# Mutating a minibinder against an Lrp/AsnC family regulator

The target, a Phenylobacterium aquaticum Lrp/AsnC family transcriptional regulator or one domain of it: MDETVEIRKIARLTAEYMISMVGLLTQSTGMDPTDILILNAVAAANVAHLLEDPEKVGVYWSKGMTIPFEARRPITSLAISESLGLPRETCRRRIKGLVAAGLLERMPGGLMAVQERADPVLMATTYAANAQLFRKLVRKLRKHGVEV

The starting design, a 68-residue minibinder: NDDDDDFFFFFMSQIFDLFLSLAFGSNNPELQEIIKKGKKDFQKATTAKEKAKVFLKFLSEMYKVLSK

Computed backbone of the complex, before any changes:
Amino acid sequence: MDETVEIRKIARLTAEYMISMVGLLTQSTGMDPTDILILNAVAAANVAHLLEDPEKVGVYWSKGMTIPFEARRPITSLAISESLGLPRETCRRRIKGLVAAGLLERMPGGLMAVQERADPVLMATTYAANAQLFRKLVRKLRKHGVEV
Amino acid sequence: NDDDDDFFFFFMSQIFDLFLSLAFGSNNPELQEIIKKGKKDFQKATTAKEKAKVFLKFLSEMYKVLSK
Repeated sequence: MDETVEIRKIARLTAEYMISMVGLLTQSTGMDPTDILILNAVAAANVAHLLEDPEKVGVYWSKGMTIPFEARRPITSLAISESLGLPRETCRRRIKGLVAAGLLERMPGGLMAVQERADPVLMATTYAANAQLFRKLVRKLRKHGVEV
Repeated sequence: NDDDDDFFFFFMSQIFDLFLSLAFGSNNPELQEIIKKGKKDFQKATTAKEKAKVFLKFLSEMYKVLSK
């Protein structure tokens, strides 16, 4: 298969997966799609530094432990705005709502995603939705001739 | 077109971030390691071909774990 055609198939089906994931979460939780994206971006940023320190991550993962809250690092609202390409004022307003909903927490240094403590049903729904839609993505890639 | 390539890579990067955010509630070290390695390799890749190759390897490894 031509590399350009393959890259475009991957991009299209990946975008379809992301749209489906956001849609499913919107339908099941009532959250606005922008709020879902901000929450995920904060959660990912809170642990991104651990990719640079494999000894610390290895300790948690070798013991089957989730990453403890104190090992996570807060992220500024400005960094989230820049990461998602959202206007700063839009991002700030949405974050205020997520803090009020108890899904984000403000602390020195920025924001921490706390949805796993505050809303375990949301986390379970997200895990199930992702597992289902991810398997569908791989099957669709294979159906369109992409070797996965 | 550089803008099309940037948009494409933005979506792929969002997939890594989605899976990383889900790892908080996971006690699956194999899953967390695949995500960490995949994101690191994706960020290091400089061409569209290399980024797509890294991404497909990540999808394959994730599929094996999630299909067990």

The site was largely helical. The binder's first helix ran from target Ile7 past Tyr17 and Met18 to Val47 and Tyr127. Its second helix met target Leu51 and Trp61, and its third covered Ile10, Thr14, Phe134 and Val146. All structures and effects reported here were computed, not measured. Each round was compared with the working design, the best so far.

## Round 1

Binder phenylalanine 24, which touched target Val47, was changed to aspartate, and leucine 56, which touched target Ile10 and Val146, to tyrosine. With these mutations, the target was predicted to be held more weakly. No reliable binding arrangement emerged. Charge or extra bulk may have disturbed these nonpolar contacts.

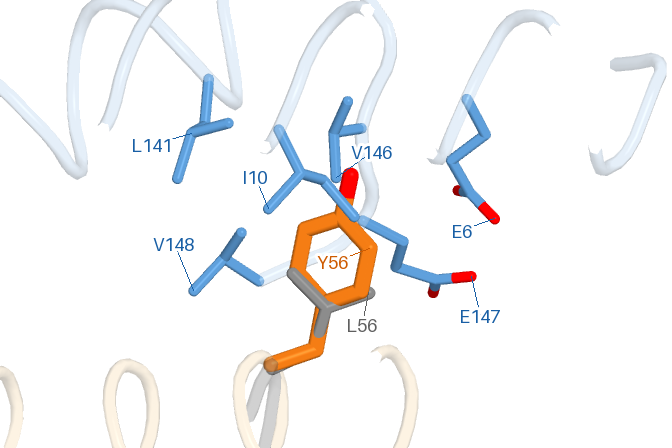
Leucine 56 to tyrosine, overlaid on the earlier pose near target Ile10 and Val146, with the old side chain gray, the new one orange and target residues blue. Here and below, any dashes link polar atoms that lie close in one sampled model; the text counts only contacts that most of the models share.

## Round 2

Binder leucine 22, against target Thr126, Tyr127 and Asn130, became methionine, while leucine 56, against target Ile10 and Val146, became phenylalanine. The pair lowered predicted affinity and left the binder's placement uncertain. Both replacements were hydrophobic, so shape may have mattered.

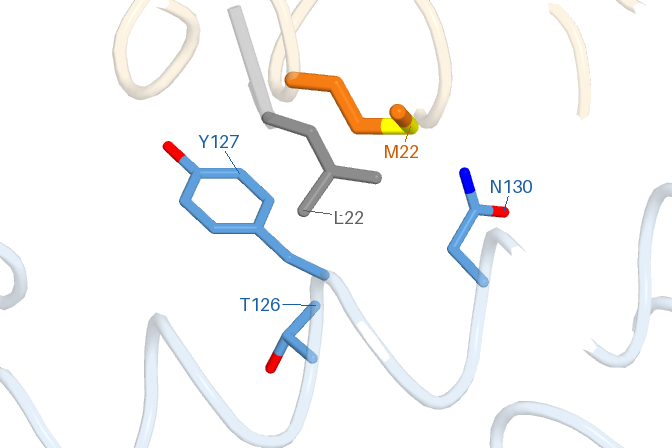
Leucine 22 to methionine, overlaid on the earlier pose beside target Thr126, Tyr127 and Asn130.

## Round 3

Binder isoleucine 15, resting on target Thr14, Tyr17 and Met18, was changed to alanine, and phenylalanine 24, on target Val47, to serine. The computed result was likely a poorer binder than the working design. It had no dependable pose, perhaps because both mutations removed nonpolar surface.

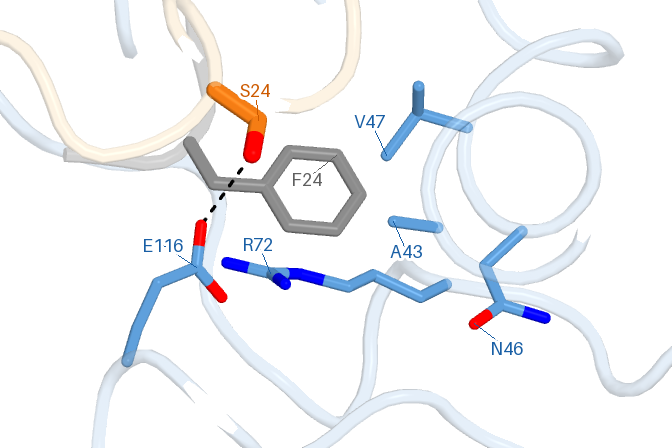
Phenylalanine 24 to serine, near target Ala43 and Val47.

## Round 4

Binder isoleucine 15, on target Thr14, Tyr17 and Met18, became valine, and lysine 39, which grazed target Leu51, became glutamate. Were these adopted, a weaker hold would be expected. The docking was uncertain, so neither the shorter side chain nor the charge reversal could be singled out.

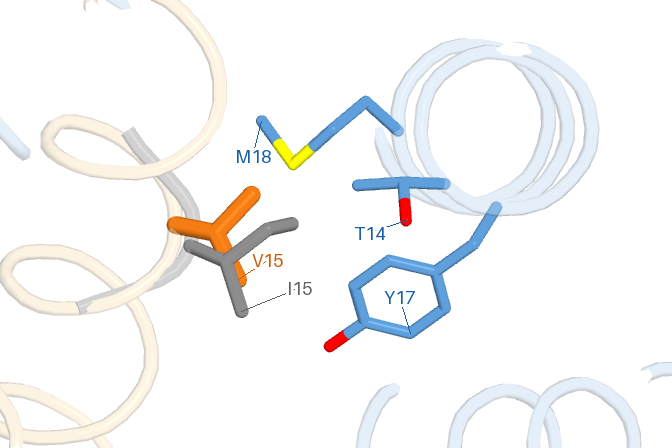
Isoleucine 15 to valine, overlaid on the earlier pose beside target Thr14, Tyr17 and Met18.

## Round 5

In the binder's third helix, alanine 52, just reaching target Ile7 and Ile10, was changed to phenylalanine, and serine 60, against target Val148, to alanine. Their effect was to lower modelled affinity. No credible pose was found, and the added ring may have lacked room.

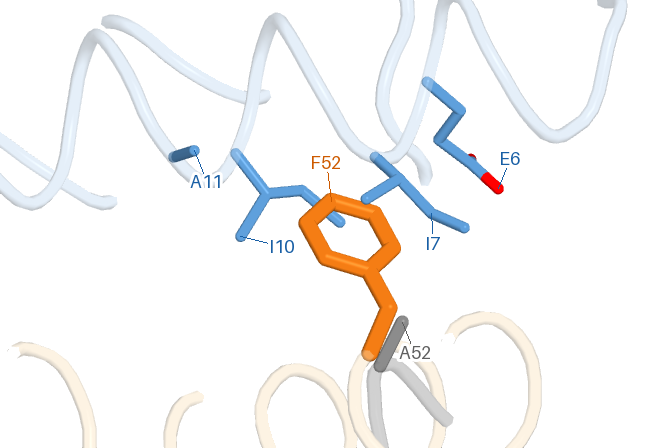
Alanine 52 to phenylalanine, overlaid on the earlier pose near target Ile7 and Ile10.

## Round 6

Binder glutamine 32, which lay against and hydrogen-bonded to target Trp61, became serine. Leucine 56, on target Ile10 and Val146, became glutamate. This was predicted to be a poorer binder than the working design, and its placement was unresolved. Serine may have been too short to reach the tryptophan, or glutamate too polar for its neighbours.

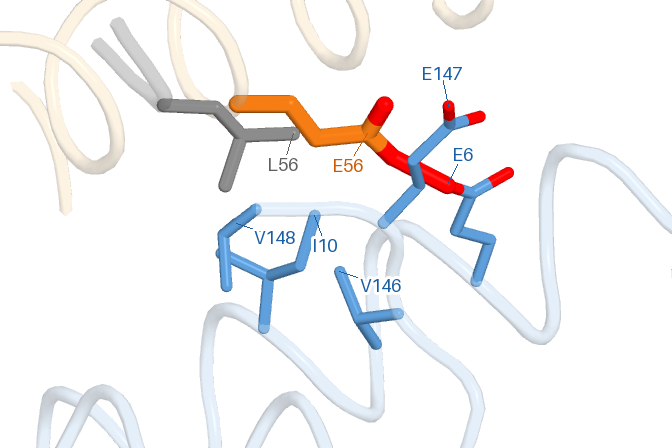
Leucine 56 to glutamate, near target Ile10 and Val146.

## Round 7

Lysine 36, in the binder's second helix and against target Leu51, was changed to alanine. With this mutation, the target was predicted to be held far more tightly, and the variant became the working design.

Ala36 only brushed target Leu51. Binder Phe8, Met12 and Ser21 gained contacts with target Arg8, Ala11 and Asn40, respectively, while binder Phe8 left target Ile10 and binder Leu59 left target Leu137. Removing a long, charged side chain from a nonpolar patch may have let the binder settle more favorably.

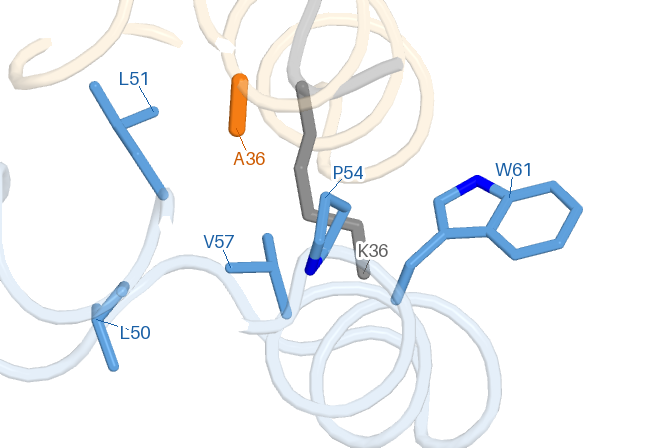
Lysine 36 to alanine, near target Leu51 and Trp61.

## Round 8

Binder leucine 18, nestled against target Tyr17, Met18 and Met21, became aspartate. This sharply lowered predicted affinity, and no reliable pose remained. A carboxylate is costly to bury among aromatic and methionine side chains, which probably explained the loss.

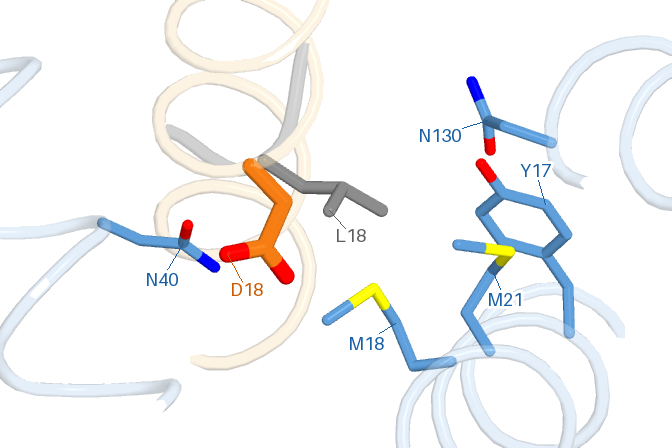
Leucine 18 to aspartate, overlaid on the earlier pose beside target Tyr17, Met18 and Met21.

## Round 9

Binder phenylalanine 19, against target Tyr17, Asn130 and Phe134, was changed to glutamine. Asparagine 28, a binder loop residue skimming target Thr66 and Tyr127, was changed to serine. The computed result was likely a better binder, and both mutations were carried forward.

Gln19 hydrogen-bonded to target Tyr17 and Asn130 while still touching Phe134, which binder Phe58 now also reached. Ser28 made no lasting target contact. The amide plausibly satisfied polar groups that a phenyl ring could not, although neither mutation was tested alone.

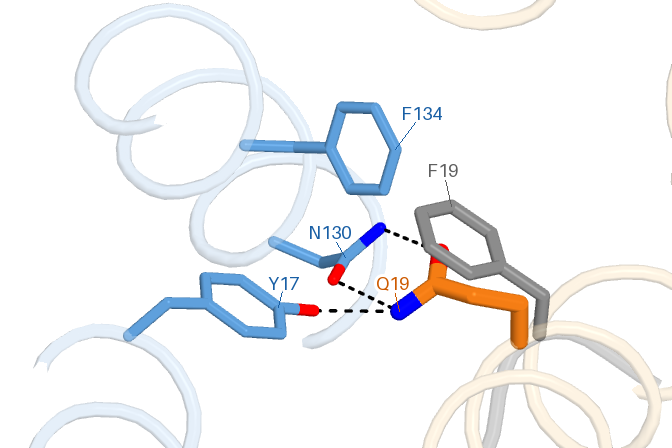
Phenylalanine 19 to glutamine, with target Tyr17, Asn130 and Phe134.

## Round 10

Binder aspartate 17, against target Asn40 and Ala44, became histidine. Glutamine 19, hydrogen-bonded to target Tyr17 and Asn130, became tyrosine. Were these adopted, a far weaker hold would be expected. The binder had no convincing placement. Loss of the glutamine's hydrogen bonds may have contributed, but phenylalanine had been tolerated there, so the histidine could also have been responsible.

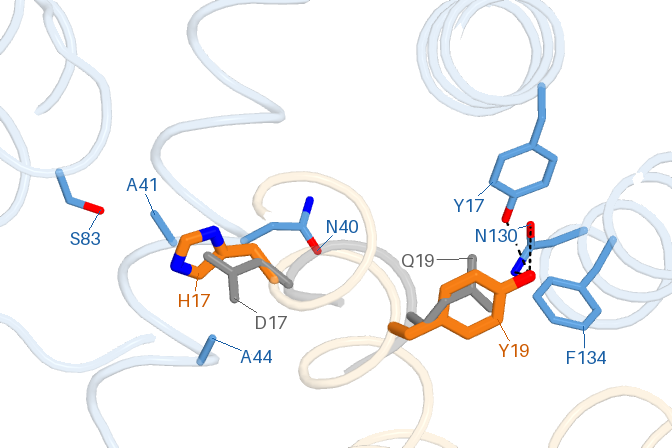
Glutamine 19 to tyrosine and aspartate 17 to histidine, near target Tyr17, Asn40, Ala44 and Asn130.

## Round 11

Binder serine 26, against target Tyr127, was changed to asparagine, and leucine 56, on target Ile10 and Val146, to histidine. Together they greatly lowered modelled affinity, leaving no trustworthy pose. Every replacement of binder Leu56 had now accompanied a loss, suggesting a preference for an aliphatic side chain, though each had come with a second mutation.

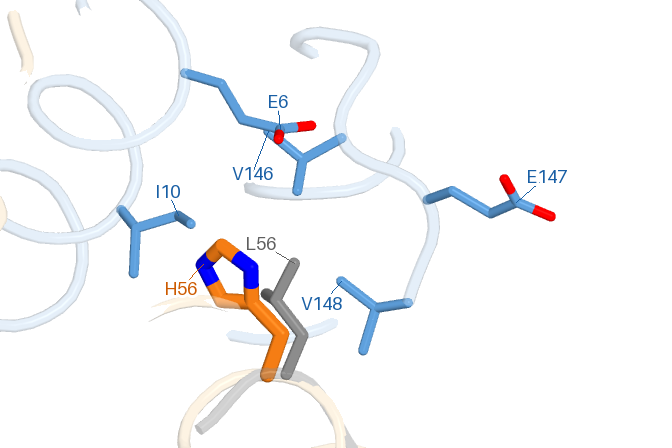
Leucine 56 to histidine, overlaid on the earlier pose near target Ile10 and Val146.

## Round 12

Binder phenylalanine 24, on target Val47 and Ile67, became isoleucine, and loop asparagine 27, on target Thr66, became glycine. This was predicted to be a better binder, and it became the working design.

Ile24 kept only the contact with target Val47, Gly27 scarcely reached target Thr66, and binder Phe58 left target Phe134. These reduced contacts did not explain the gain. Glycine may have eased the turn, while isoleucine, unlike the earlier aspartate and serine, kept position 24 hydrophobic.

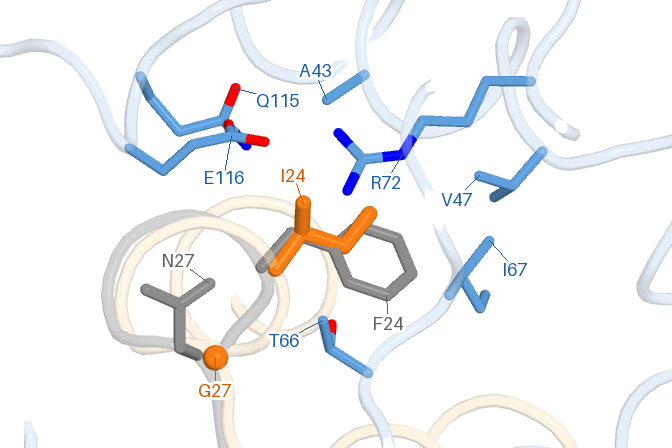
Phenylalanine 24 to isoleucine and asparagine 27 to glycine, near target Val47, Thr66 and Ile67.

## Round 13

Phenylalanine 55, in the binder's third helix and against target Ile10 and Thr14, was changed to glutamate. With this mutation, the target was predicted to be held far more weakly. The pose became uncertain, probably because a charge had replaced a large hydrophobic surface.

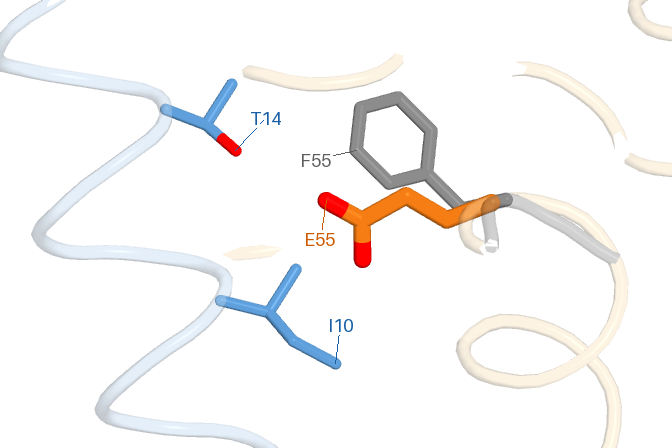
Phenylalanine 55 to glutamate, overlaid on the earlier pose beside target Ile10 and Thr14.

## Round 14

Binder glycine 25, whose backbone hydrogen-bonded to target Tyr127, became isoleucine, and alanine 48, at the edge of target Ile7, became tyrosine. The pair lowered predicted affinity.

Ile25 reached target Gln115, Glu116 and Met123, while Tyr48 still only grazed target Ile7. Binder Leu31 met target Tyr127, but binder Leu22 lost that contact, and backbone hydrogen bonds from binder residues 21, 25 and 26 disappeared. Added bulk at the helix end may have displaced them.

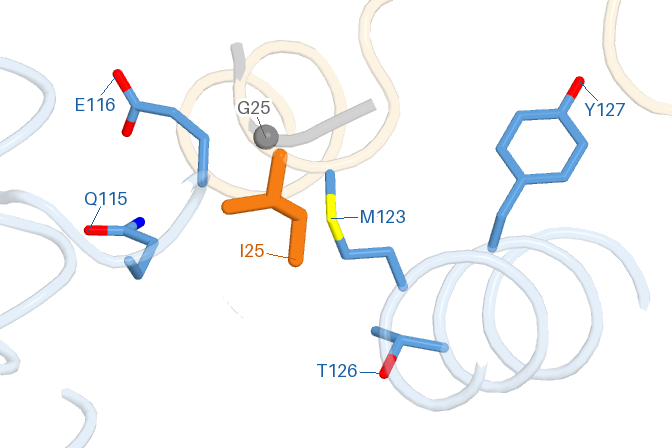
Glycine 25 to isoleucine, near target Gln115, Glu116, Met123 and Tyr127.

## Round 15

Binder leucine 20, on target Ala44, was changed to isoleucine, and serine 67, just within reach of target Arg135, to methionine. The computed result was likely a poorer binder than the working design.

Ile20 added target Leu51, Met67 settled against target Arg135, and further packing appeared elsewhere. However, binder Gly25 and Ser26 lost their backbone hydrogen bonds to target Tyr127, which may have outweighed those additions.

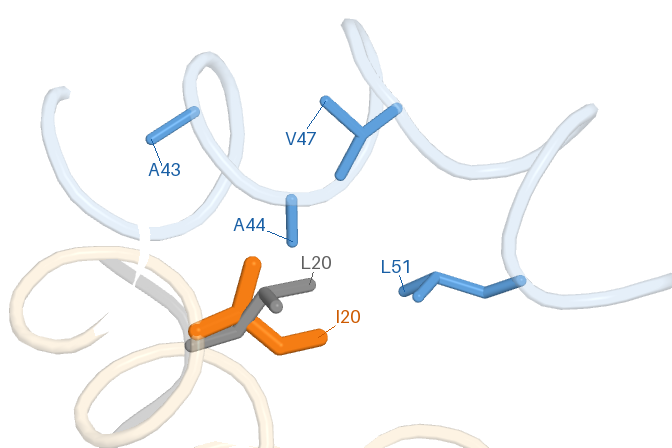
Leucine 20 to isoleucine, near target Ala44 and Leu51.

## Round 16

Binder glutamate 33, on target Trp61, became methionine, and leucine 59, on target Phe134 and Leu137, became tyrosine. Were these adopted, a weaker hold would be expected.

Both kept their partners. Met33 added target Pro54 and Val57, and Tyr59 added target Leu141 and a hydrogen bond to Thr14. Binder Phe11 and Ile15 lost contact with that threonine, and binder Ser21 lost its backbone bond to target Gln115. The tyrosine may have crowded the first helix.

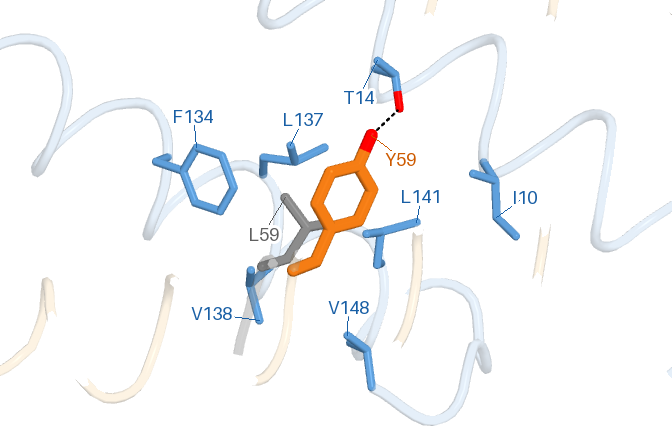
Leucine 59 to tyrosine, with target Thr14, Phe134, Leu137 and Leu141.

## Round 17

Binder glutamate 33, on target Trp61, was changed to aspartate, and phenylalanine 55, on target Ile10 and Thr14, to histidine. Their effect was a large fall in modelled affinity.

Neither new residue kept a steady target contact, and binder Gln32 lost its hydrogen bond to target Trp61. As in round 13, a polar residue at position 55 seemed unsuitable, although the shorter aspartate may have contributed.

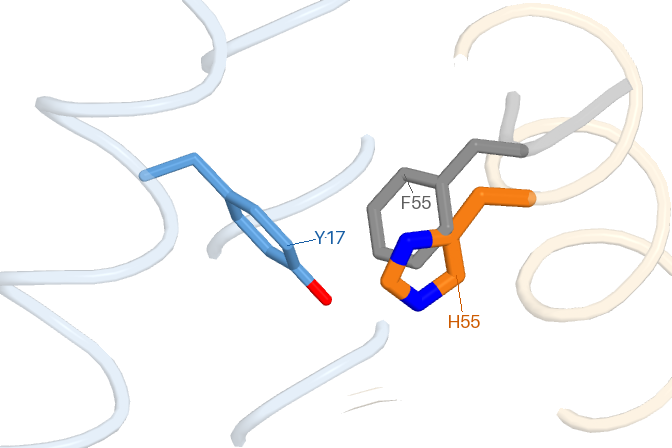
Phenylalanine 55 to histidine, with the old binder overlaid on the new pose and target Tyr17 drawn.

## Round 18

Aspartate 5, near the binder's N-terminus and without a lasting target contact, became tyrosine. The variant was predicted to be about on par with the working design, which was retained. Tyr5 touched target Ile7, but this peripheral contact apparently added little.

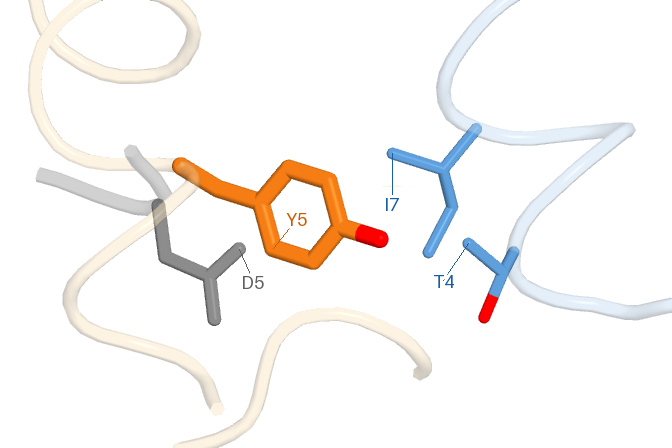
Aspartate 5 to tyrosine, near target Thr4 and Ile7.

## Final design

The best design overall came from round 12: NDDDDDFFFFFMSQIFDLQLSLAIGSGSPELQEIIAKGKKDFQKATTAKEKAKVFLKFLSEMYKVLSK

It carried lysine 36 to alanine, phenylalanine 19 to glutamine, asparagine 28 to serine, phenylalanine 24 to isoleucine and asparagine 27 to glycine. It was predicted to bind far better than the start, with a confidently modelled interface.

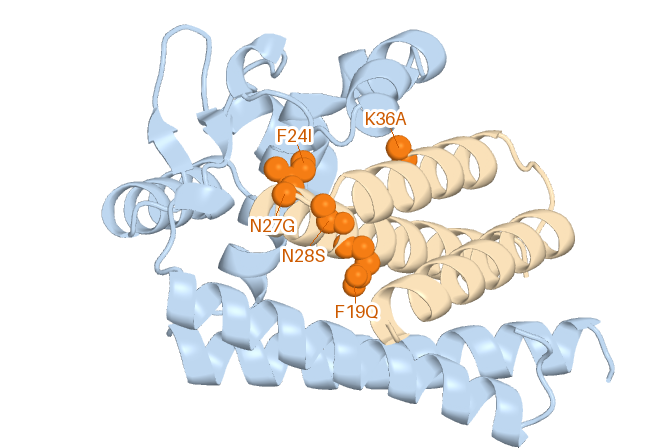
The final complex, with the target pale blue, the binder pale orange and side chains differing from the start as orange spheres.

## What the target favored

The predictions favored a hydrophobic core, with binder Leu18 against target Tyr17, Met18 and Met21, and binder Phe55 against target Ile10 and Thr14. Paired mutations gave less direct support for keeping binder Ile15, Leu56 and Leu59 and a nonpolar residue at position 24. Beside target Leu51, alanine was strongly preferred to lysine at binder position 36.

The best design also placed binder Gln19 between target Tyr17 and Asn130, binder Gln32 at target Trp61, and the backbone of binder Gly25 and Ser26 at target Tyr127. The predictions argued against charges in the core, and against extra packing gained at the expense of these hydrogen bonds.